# Swaps in a minibinder against a DUF2147 protein

A phenylalanine on a strand was the most distinctive residue of this site, set among small hydrophobic side chains, glycine-rich loops and flanking arginines. The target was a DUF2147 domain-containing protein from Hyphomicrobiales, and the binder was a 66-residue helical minibinder.

Target sequence: MAGSFRRVAALAAFVLAATPAFADNYPISGRWGVSTSSAPGPVDCAQLRVITFNGNQRTDTGSGVPTYRNRTVRPNGTTEFSVVDVFTTGQISNAHTSYTLKLIDADRVDMNQQRGGLVKLRKCK

Starting binder: QDSPFAYIMKLLENGDVKSNARVRRRLIRFLKRQLRRMKRQGASADTDARYQVLEAFIEALEELAQ

Here is the predicted structure of the unmutated complex.
Amino acid sequence: MAGSFRRVAALAAFVLAATPAFADNYPISGRWGVSTSSAPGPVDCAQLRVITFNGNQRTDTGSGVPTYRNRTVRPNGTTEFSVVDVFTTGQISNAHTSYTLKLIDADRVDMNQQRGGLVKLRKCK
Amino acid sequence: QDSPFAYIMKLLENGDVKSNARVRRRLIRFLKRQLRRMKRQGASADTDARYQVLEAFIEALEELAQ
Repeated sequence: MAGSFRRVAALAAFVLAATPAFADNYPISGRWGVSTSSAPGPVDCAQLRVITFNGNQRTDTGSGVPTYRNRTVRPNGTTEFSVVDVFTTGQISNAHTSYTLKLIDADRVDMNQQRGGLVKLRKCK
Repeated sequence: QDSPFAYIMKLLENGDVKSNARVRRRLIRFLKRQLRRMKRQGASADTDARYQVLEAFIEALEELAQ
């Protein structure tokens, strides 16, 4: 008699409890220059395209967009993240771009764009 | 910032794009023309972040038309 209802609780899908769809911080911060340099450590960004990550927002000197804000940051293991950024006007709120960030080390990140090529980022001095 | 790109950004902020299909279609045509000009000058999504941004705006505008 007692055994029939135990499996019901085990199927509790509370493990699948949806987390709120908050924009998370980017996994990196600060100023990052676009560079293919193989030199170790941070680089001089004075003449580089610079992407600056600050919390859930970033800027990009090459794009002209005032600010991107992430919509999702999804970890894939410990060193790779799938990211969707949005940017908006007062009339358009659905412009977006998708990419992965692969953290190579403290000073090197690869940004692989879904509809573009690989952008190599190096931490700015 | 380059002047033409800043102008496009302002147009998207001040135009009546969401509620006026004629304005939206005209803007889509203008943006596509700018992409063609950039492509003739050697730009692509791989090499120019501004190209990627214009593509994203066109896609967003076309979604509003659906």

All structures and binding changes here were computed, and none was measured at the bench.

At the start, V53, A56 and F57 on binder helix 4 gathered around that phenylalanine, target F87. Binder helices 1 and 2 met the target's T89 to I92 loop, while the loop before helix 4 lay near target S63 and G116. Each mutant was compared with the best design so far, called the working design. Swap positions always refer to the binder.

## K to R at position 18, D to A at position 46, E to I at position 55

This mutant was predicted to be a stronger binder than the start and became the working design. Binder position 46 moved from target G116 and G117 to V119, a suitable neighbour for alanine, and binder A45 gained backbone hydrogen bonds to target R49 and G116. Binder I55 packed against target R115 in place of a salt bridge, while binder R18 made no lasting contact. No single swap could be credited.

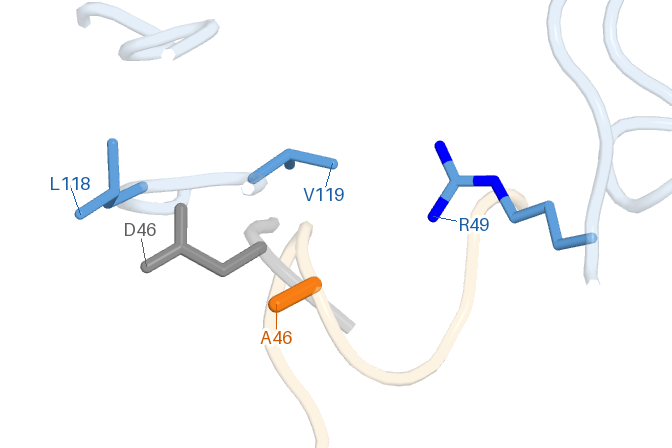
D to A at position 46 near target R49, L118 and V119, with the old binder laid onto the new pose, the old side chain gray, the new one orange and target residues blue. Each close-up shows one of several predicted models, with close polar atoms joined by dashes; the discussion ignores those that don't recur across predictions.

## L to A at position 31

Predicted affinity increased, and the swap was kept. Neither side chain at this helix 3 position held a contact with the target, and a few contacts elsewhere disappeared, so the interface did not explain the gain.

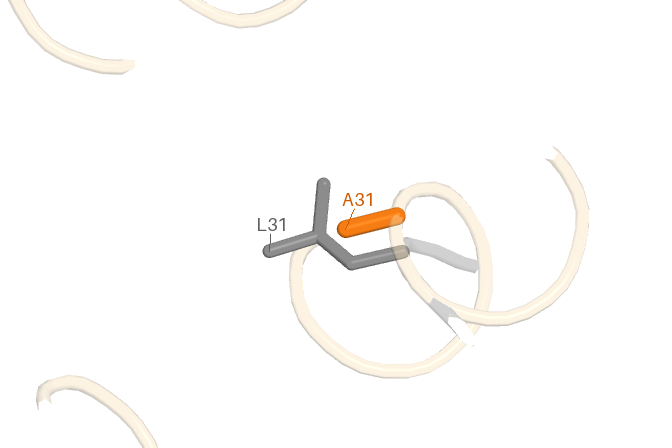
L to A at position 31, with no target residue near enough to draw.

## L to H at position 12

The swap was predicted to be harmful and was dropped. Histidine on helix 1 kept leucine's backbone hydrogen bond to target Q91, added side-chain bonding to that residue's backbone and packed against target G90 and Q91. Burying a polar ring may have cost more than those contacts returned.

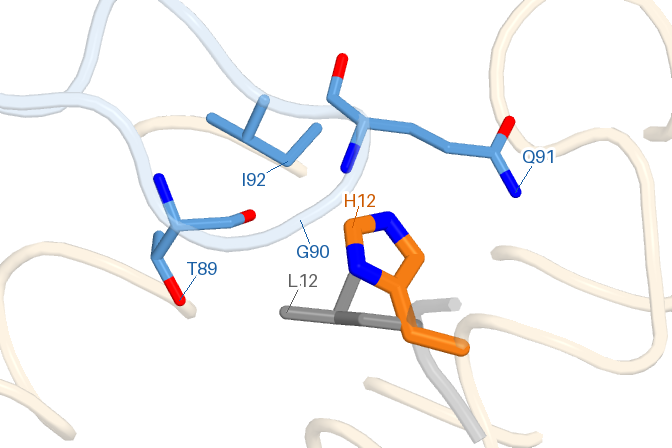
L to H at position 12 beside target T89, G90, Q91 and I92.

## V to N at position 53, A to L at position 60

The mutant scored far below the working design and was discarded. Binder V53 had packed on target V65 and F87, and binder A60 on target N94 and A95, but the mutant could not be placed reliably. A polar amide on a hydrophobic patch, or added bulk at a close approach, could each have been responsible.

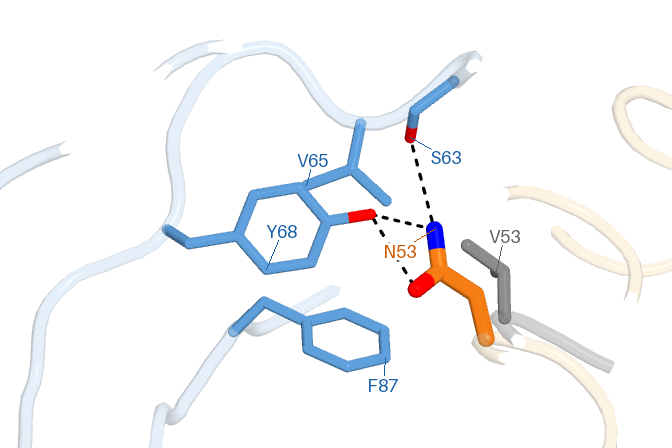
V to N at position 53 with target S63, V65, Y68 and F87.

## V to L at position 17, E to Q at position 59

Predicted affinity decreased sharply, and neither swap was kept. Binder V17 on helix 2 had bonded to target Q91 through its backbone, and binder E59 on helix 4 had formed a salt bridge with target R115. Neutral glutamine could not supply that charge, but with the binding pose uncertain, the cause stayed open.

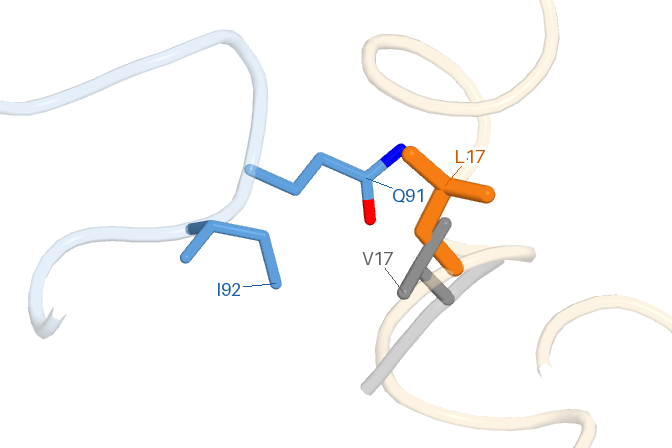
V to L at position 17 near target Q91 and I92, with the mutant laid onto the earlier design's pose.

## A to L at position 56

This swap was predicted to be very harmful and was rejected. Leucine still touched target F87 and also reached target T97, but binder A45 lost its contacts with target R49, Q113 and G116. The extra bulk probably shifted helix 4 and the loop before it.

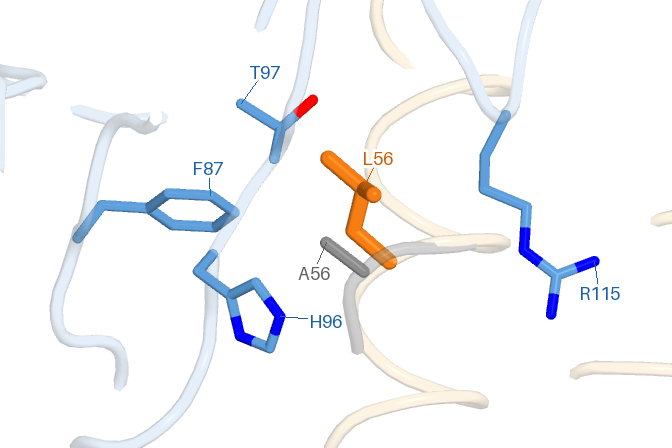
A to L at position 56 among target F87, H96, T97 and R115.

## A to E at position 45

The mutant was expected to be a much weaker binder, so alanine stayed. Glutamate kept the backbone bond to target R49 but lost the one to target G116, and binder A46 left target V119. A charged side chain seemed to disturb the seating of this loop.

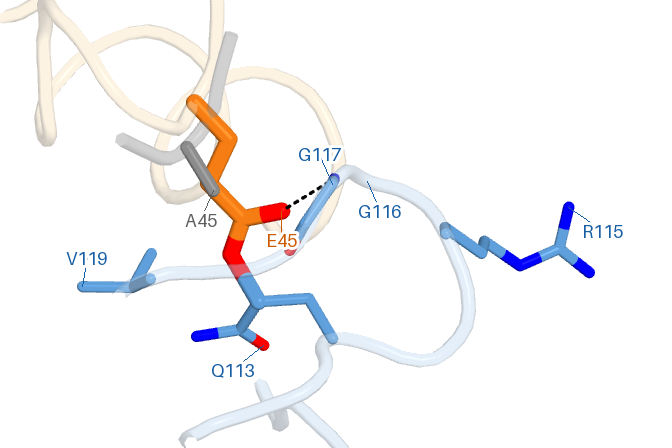
A to E at position 45 near target Q113, R115, G116, G117 and V119.

## F to L at position 57, E to D at position 59

The pair was predicted to be helpful and entered the working design. Binder L57 packed on target T89, as phenylalanine had by then, and binder D59 kept the salt bridge to target R115. Binder Y51 regained contact with target G116. Smaller side chains may have let helix 4 settle better, though their effects were not separated.

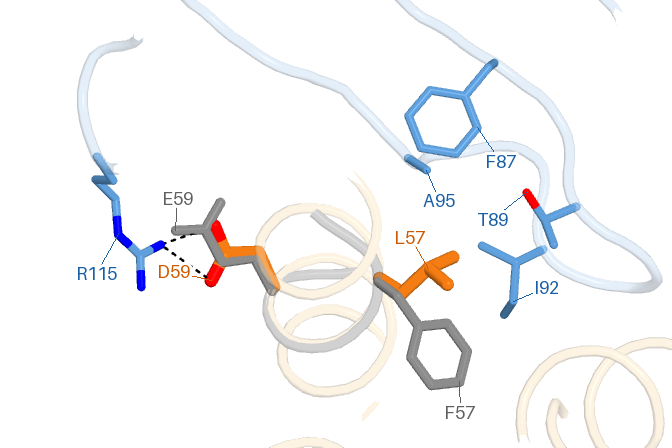
F to L at position 57 and E to D at position 59 with target F87, T89, I92, A95 and R115.

## A to M at position 49

Predicted affinity decreased, and the swap was set aside. Methionine in the binder loop touched the same target residues as alanine, R49, G62 and S63, while binder L12 lost target T89. The longer chain found no new partner and may have crowded the target loop.

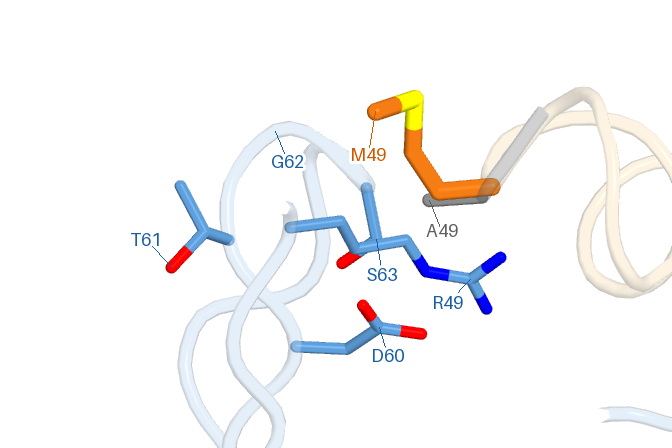
A to M at position 49 against target R49, D60, T61, G62 and S63.

## L to S at position 12, D to N at position 16

Together these were predicted to be harmless, but were not adopted. Binder S12 gave up packing on target T89 and I92 while keeping a backbone bond to target Q91, which binder D16 had only grazed and N16 did not hold. Leucine's packing therefore looked dispensable.

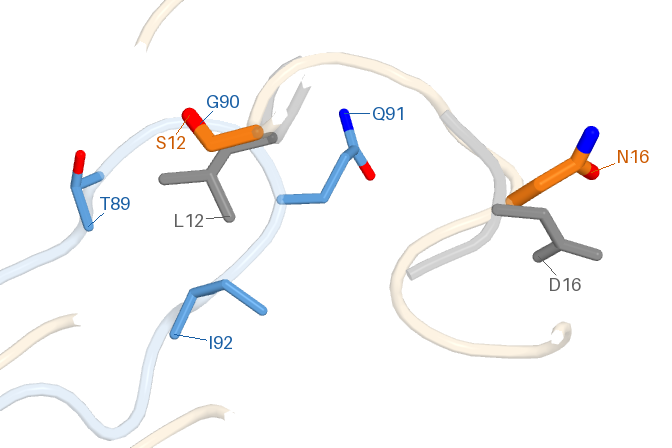
L to S at position 12 and D to N at position 16 by target T89, G90, Q91 and I92.

## Y to N at position 51

The mutant scored below the working design, and tyrosine stayed. Its ring on helix 4 had rested on target G116, whereas asparagine made no stable contact, and binder Q52 lost its bond to that glycine. Glycine leaves the backbone exposed, which plausibly suited a flat ring.

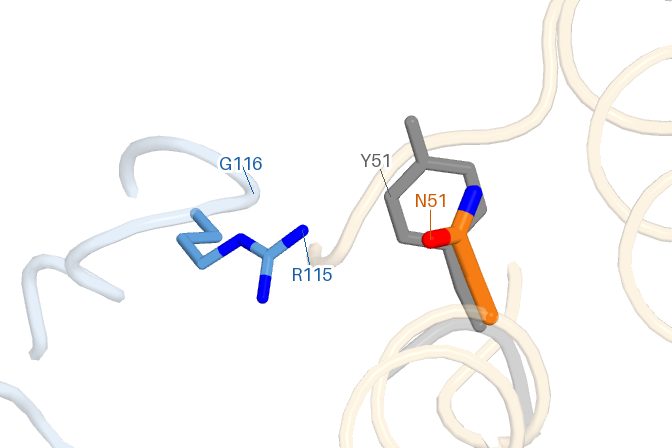
Y to N at position 51 next to target R115 and G116.

## L to Q at position 12, D to E at position 59, L to F at position 61

This combination was expected to be a weaker binder and was dropped. Binder Q12 hydrogen-bonded to target T89, but the backbone bonds from binder positions 12 and 15 to target Q91 vanished. Binder E59 still paired with target R115, and binder F61 still packed on target I92. The lost Q91 bonds or the undoing of D59 may have contributed.

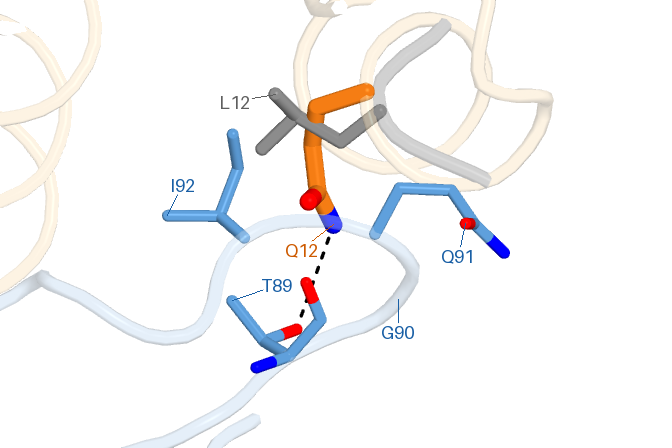
L to Q at position 12 alongside target T89, G90, Q91 and I92.

## V to M at position 53, A to T at position 60

These swaps were predicted to be very harmful and were not kept. Binder M53 still met target V65 and F87, while binder T60 traded packing on target N94 for a bond to the backbone of target H96. Binder helices 1 and 2 lost contacts with target T89 and Q91, suggesting that bulk beneath helix 4 had displaced them.

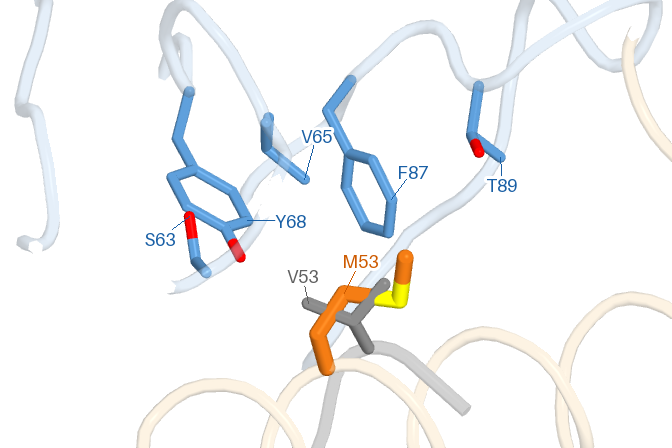
V to M at position 53 with target S63, V65, Y68, F87 and T89.

## E to Q at position 63

Predicted affinity was essentially unchanged, and the working design stood. Glutamine near the end of helix 4 hydrogen-bonded to target N94 just as glutamate had, so the charge appeared unnecessary.

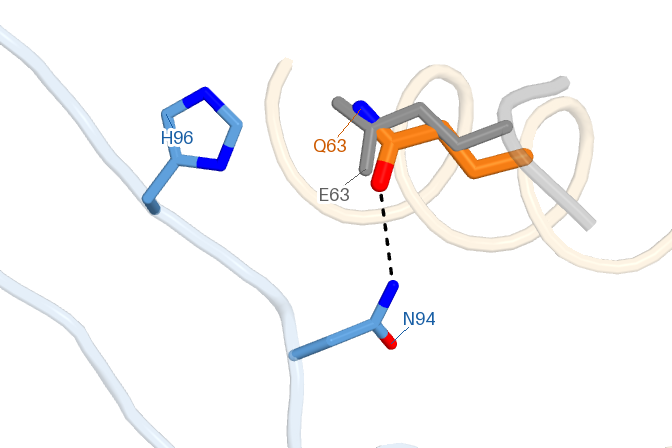
E to Q at position 63 near target N94 and H96.

## F to V at position 5, A to G at position 45, A to V at position 60

The mutant scored below the working design and was rejected. Binder position 5 only brushed target S63 either way. Binder G45 kept the backbone bonds but lost alanine's packing on target Q113 and G116. Binder V60 reached target I92 as binder L61 lost it. Either a looser loop or a crowded helix could have explained the decline.

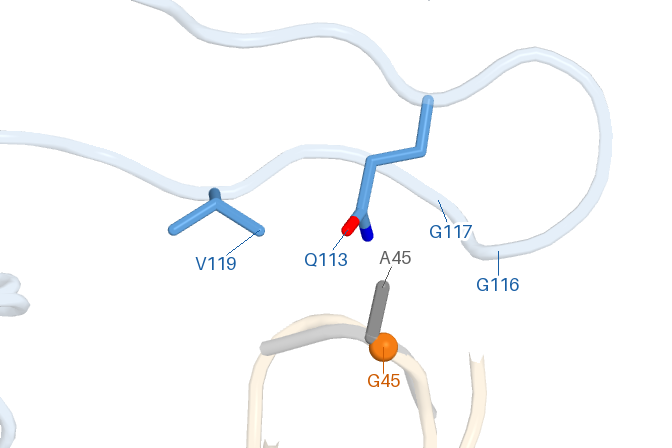
A to G at position 45 beside target Q113, G116, G117 and V119.

## F to L at position 5, N to Q at position 14, D to E at position 48

Predicted affinity decreased, so all were dropped. Binder positions 5 and 14 stayed marginal to the interface. In the loop, binder E48 gained a salt bridge to target R49 and packing on target V119, but binder A45 lost target Q113 and its backbone bond to target G116. The new charge pair may have pulled the loop out of place.

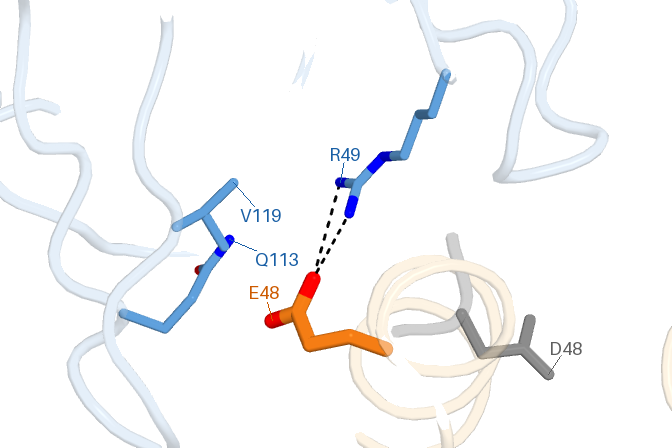
D to E at position 48 with target R49, Q113 and V119.

## A to L at position 46, A to Q at position 49

This mutant was expected to be a far weaker binder and was discarded. Binder L46 left target V119 and only skimmed target G116 and G117. Binder Q49 hydrogen-bonded to target R49 and Y68, but binder A45 lost target R49 and Q113. The larger side chains apparently rearranged a loop that had fitted closely.

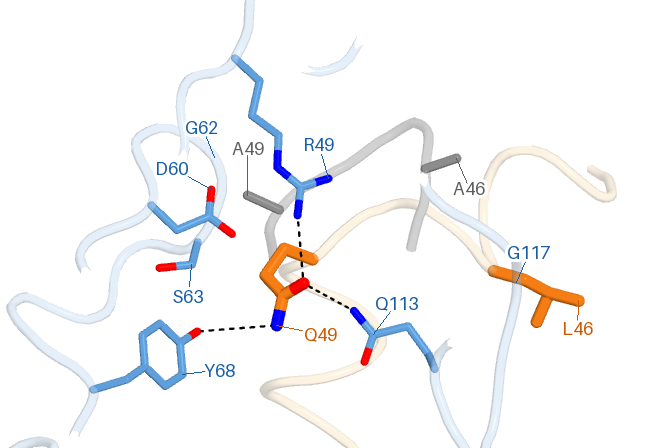
A to Q at position 49 and A to L at position 46 among target R49, D60, G62, S63, Y68, Q113 and G117.

## L to I at position 57, E to W at position 63

The pair was predicted to be helpful and was carried forward. Binder I57 packed on target T89 as leucine had, and binder Q52 gained a hydrogen bond to target Q113. Binder W63 gave up the bond to target N94 without finding a steady partner, and helix 1 lost packing on target T89. These contacts did not clearly account for the gain.

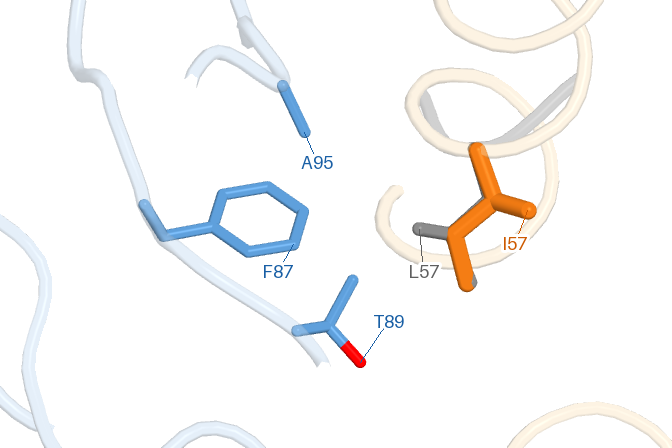
L to I at position 57 near target F87, T89 and A95.

## A to D at position 45

The mutant scored below the working design and was not kept. Aspartate preserved the backbone bonds and added a salt bridge to target R49 and a hydrogen bond to target Q113. Yet binder A46 lost target V119, as it had with glutamate. Burying a charge here probably cost more than the new bonds repaid.

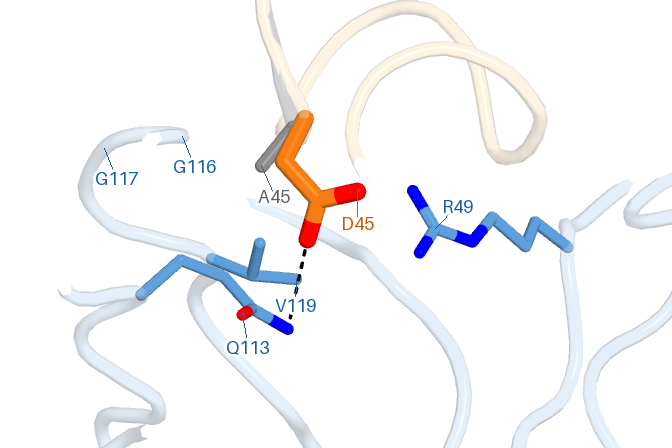
A to D at position 45 with target R49, Q113, G116, G117 and V119.

## The final design

The best design carried R18, A31, A46, I55, I57, D59 and W63 as its changes from the start. It was predicted to be a much stronger binder, with a confidently modelled interface.

Final binder: QDSPFAYIMKLLENGDVRSNARVRRRLIRFAKRQLRRMKRQGASAATDARYQVLIAIIDALEWLAQ

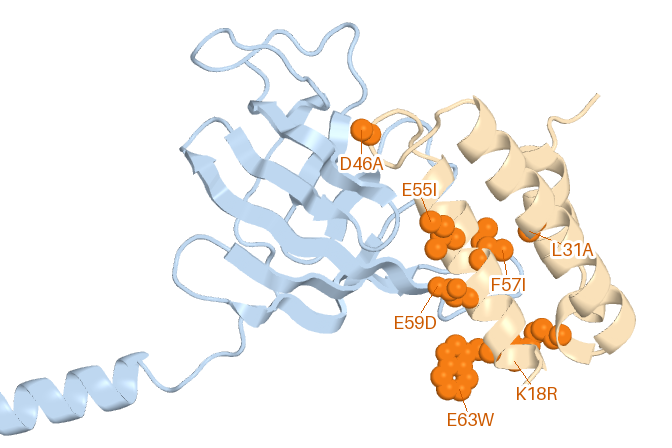
The final complex, with the target pale blue, the binder pale orange and side chains that differ from the start as orange spheres.

## What this target wants

The predictions favored a close fit along binder helix 4, with compact hydrophobic side chains: V53 and A56 on target F87, I57 on target T89, A60 on target A95 and L61 on target I92. Enlarging position 56 was harmful on its own. Every mutant changing position 53 or 60 also scored lower, though always alongside other swaps.

In the preceding binder loop, they favored alanine at positions 45, 46 and 49, with the backbone of A45 bonded to target R49 and G116. Nearby, the best design placed aromatic Y51 on target G116, polar Q52 at target Q113, and hydrophobic I55 and acidic D59 at target R115. Binder position 12 offered a backbone bond to target Q91 and appeared to tolerate serine, while position 63 needed no charge.

The changes to avoid, by these predictions, were an acid at position 45, histidine at position 12, loss of the ring at position 51, and added bulk in the loop or against target F87. New hydrogen bonds and salt bridges often accompanied lower predicted affinity when the existing fit was disturbed.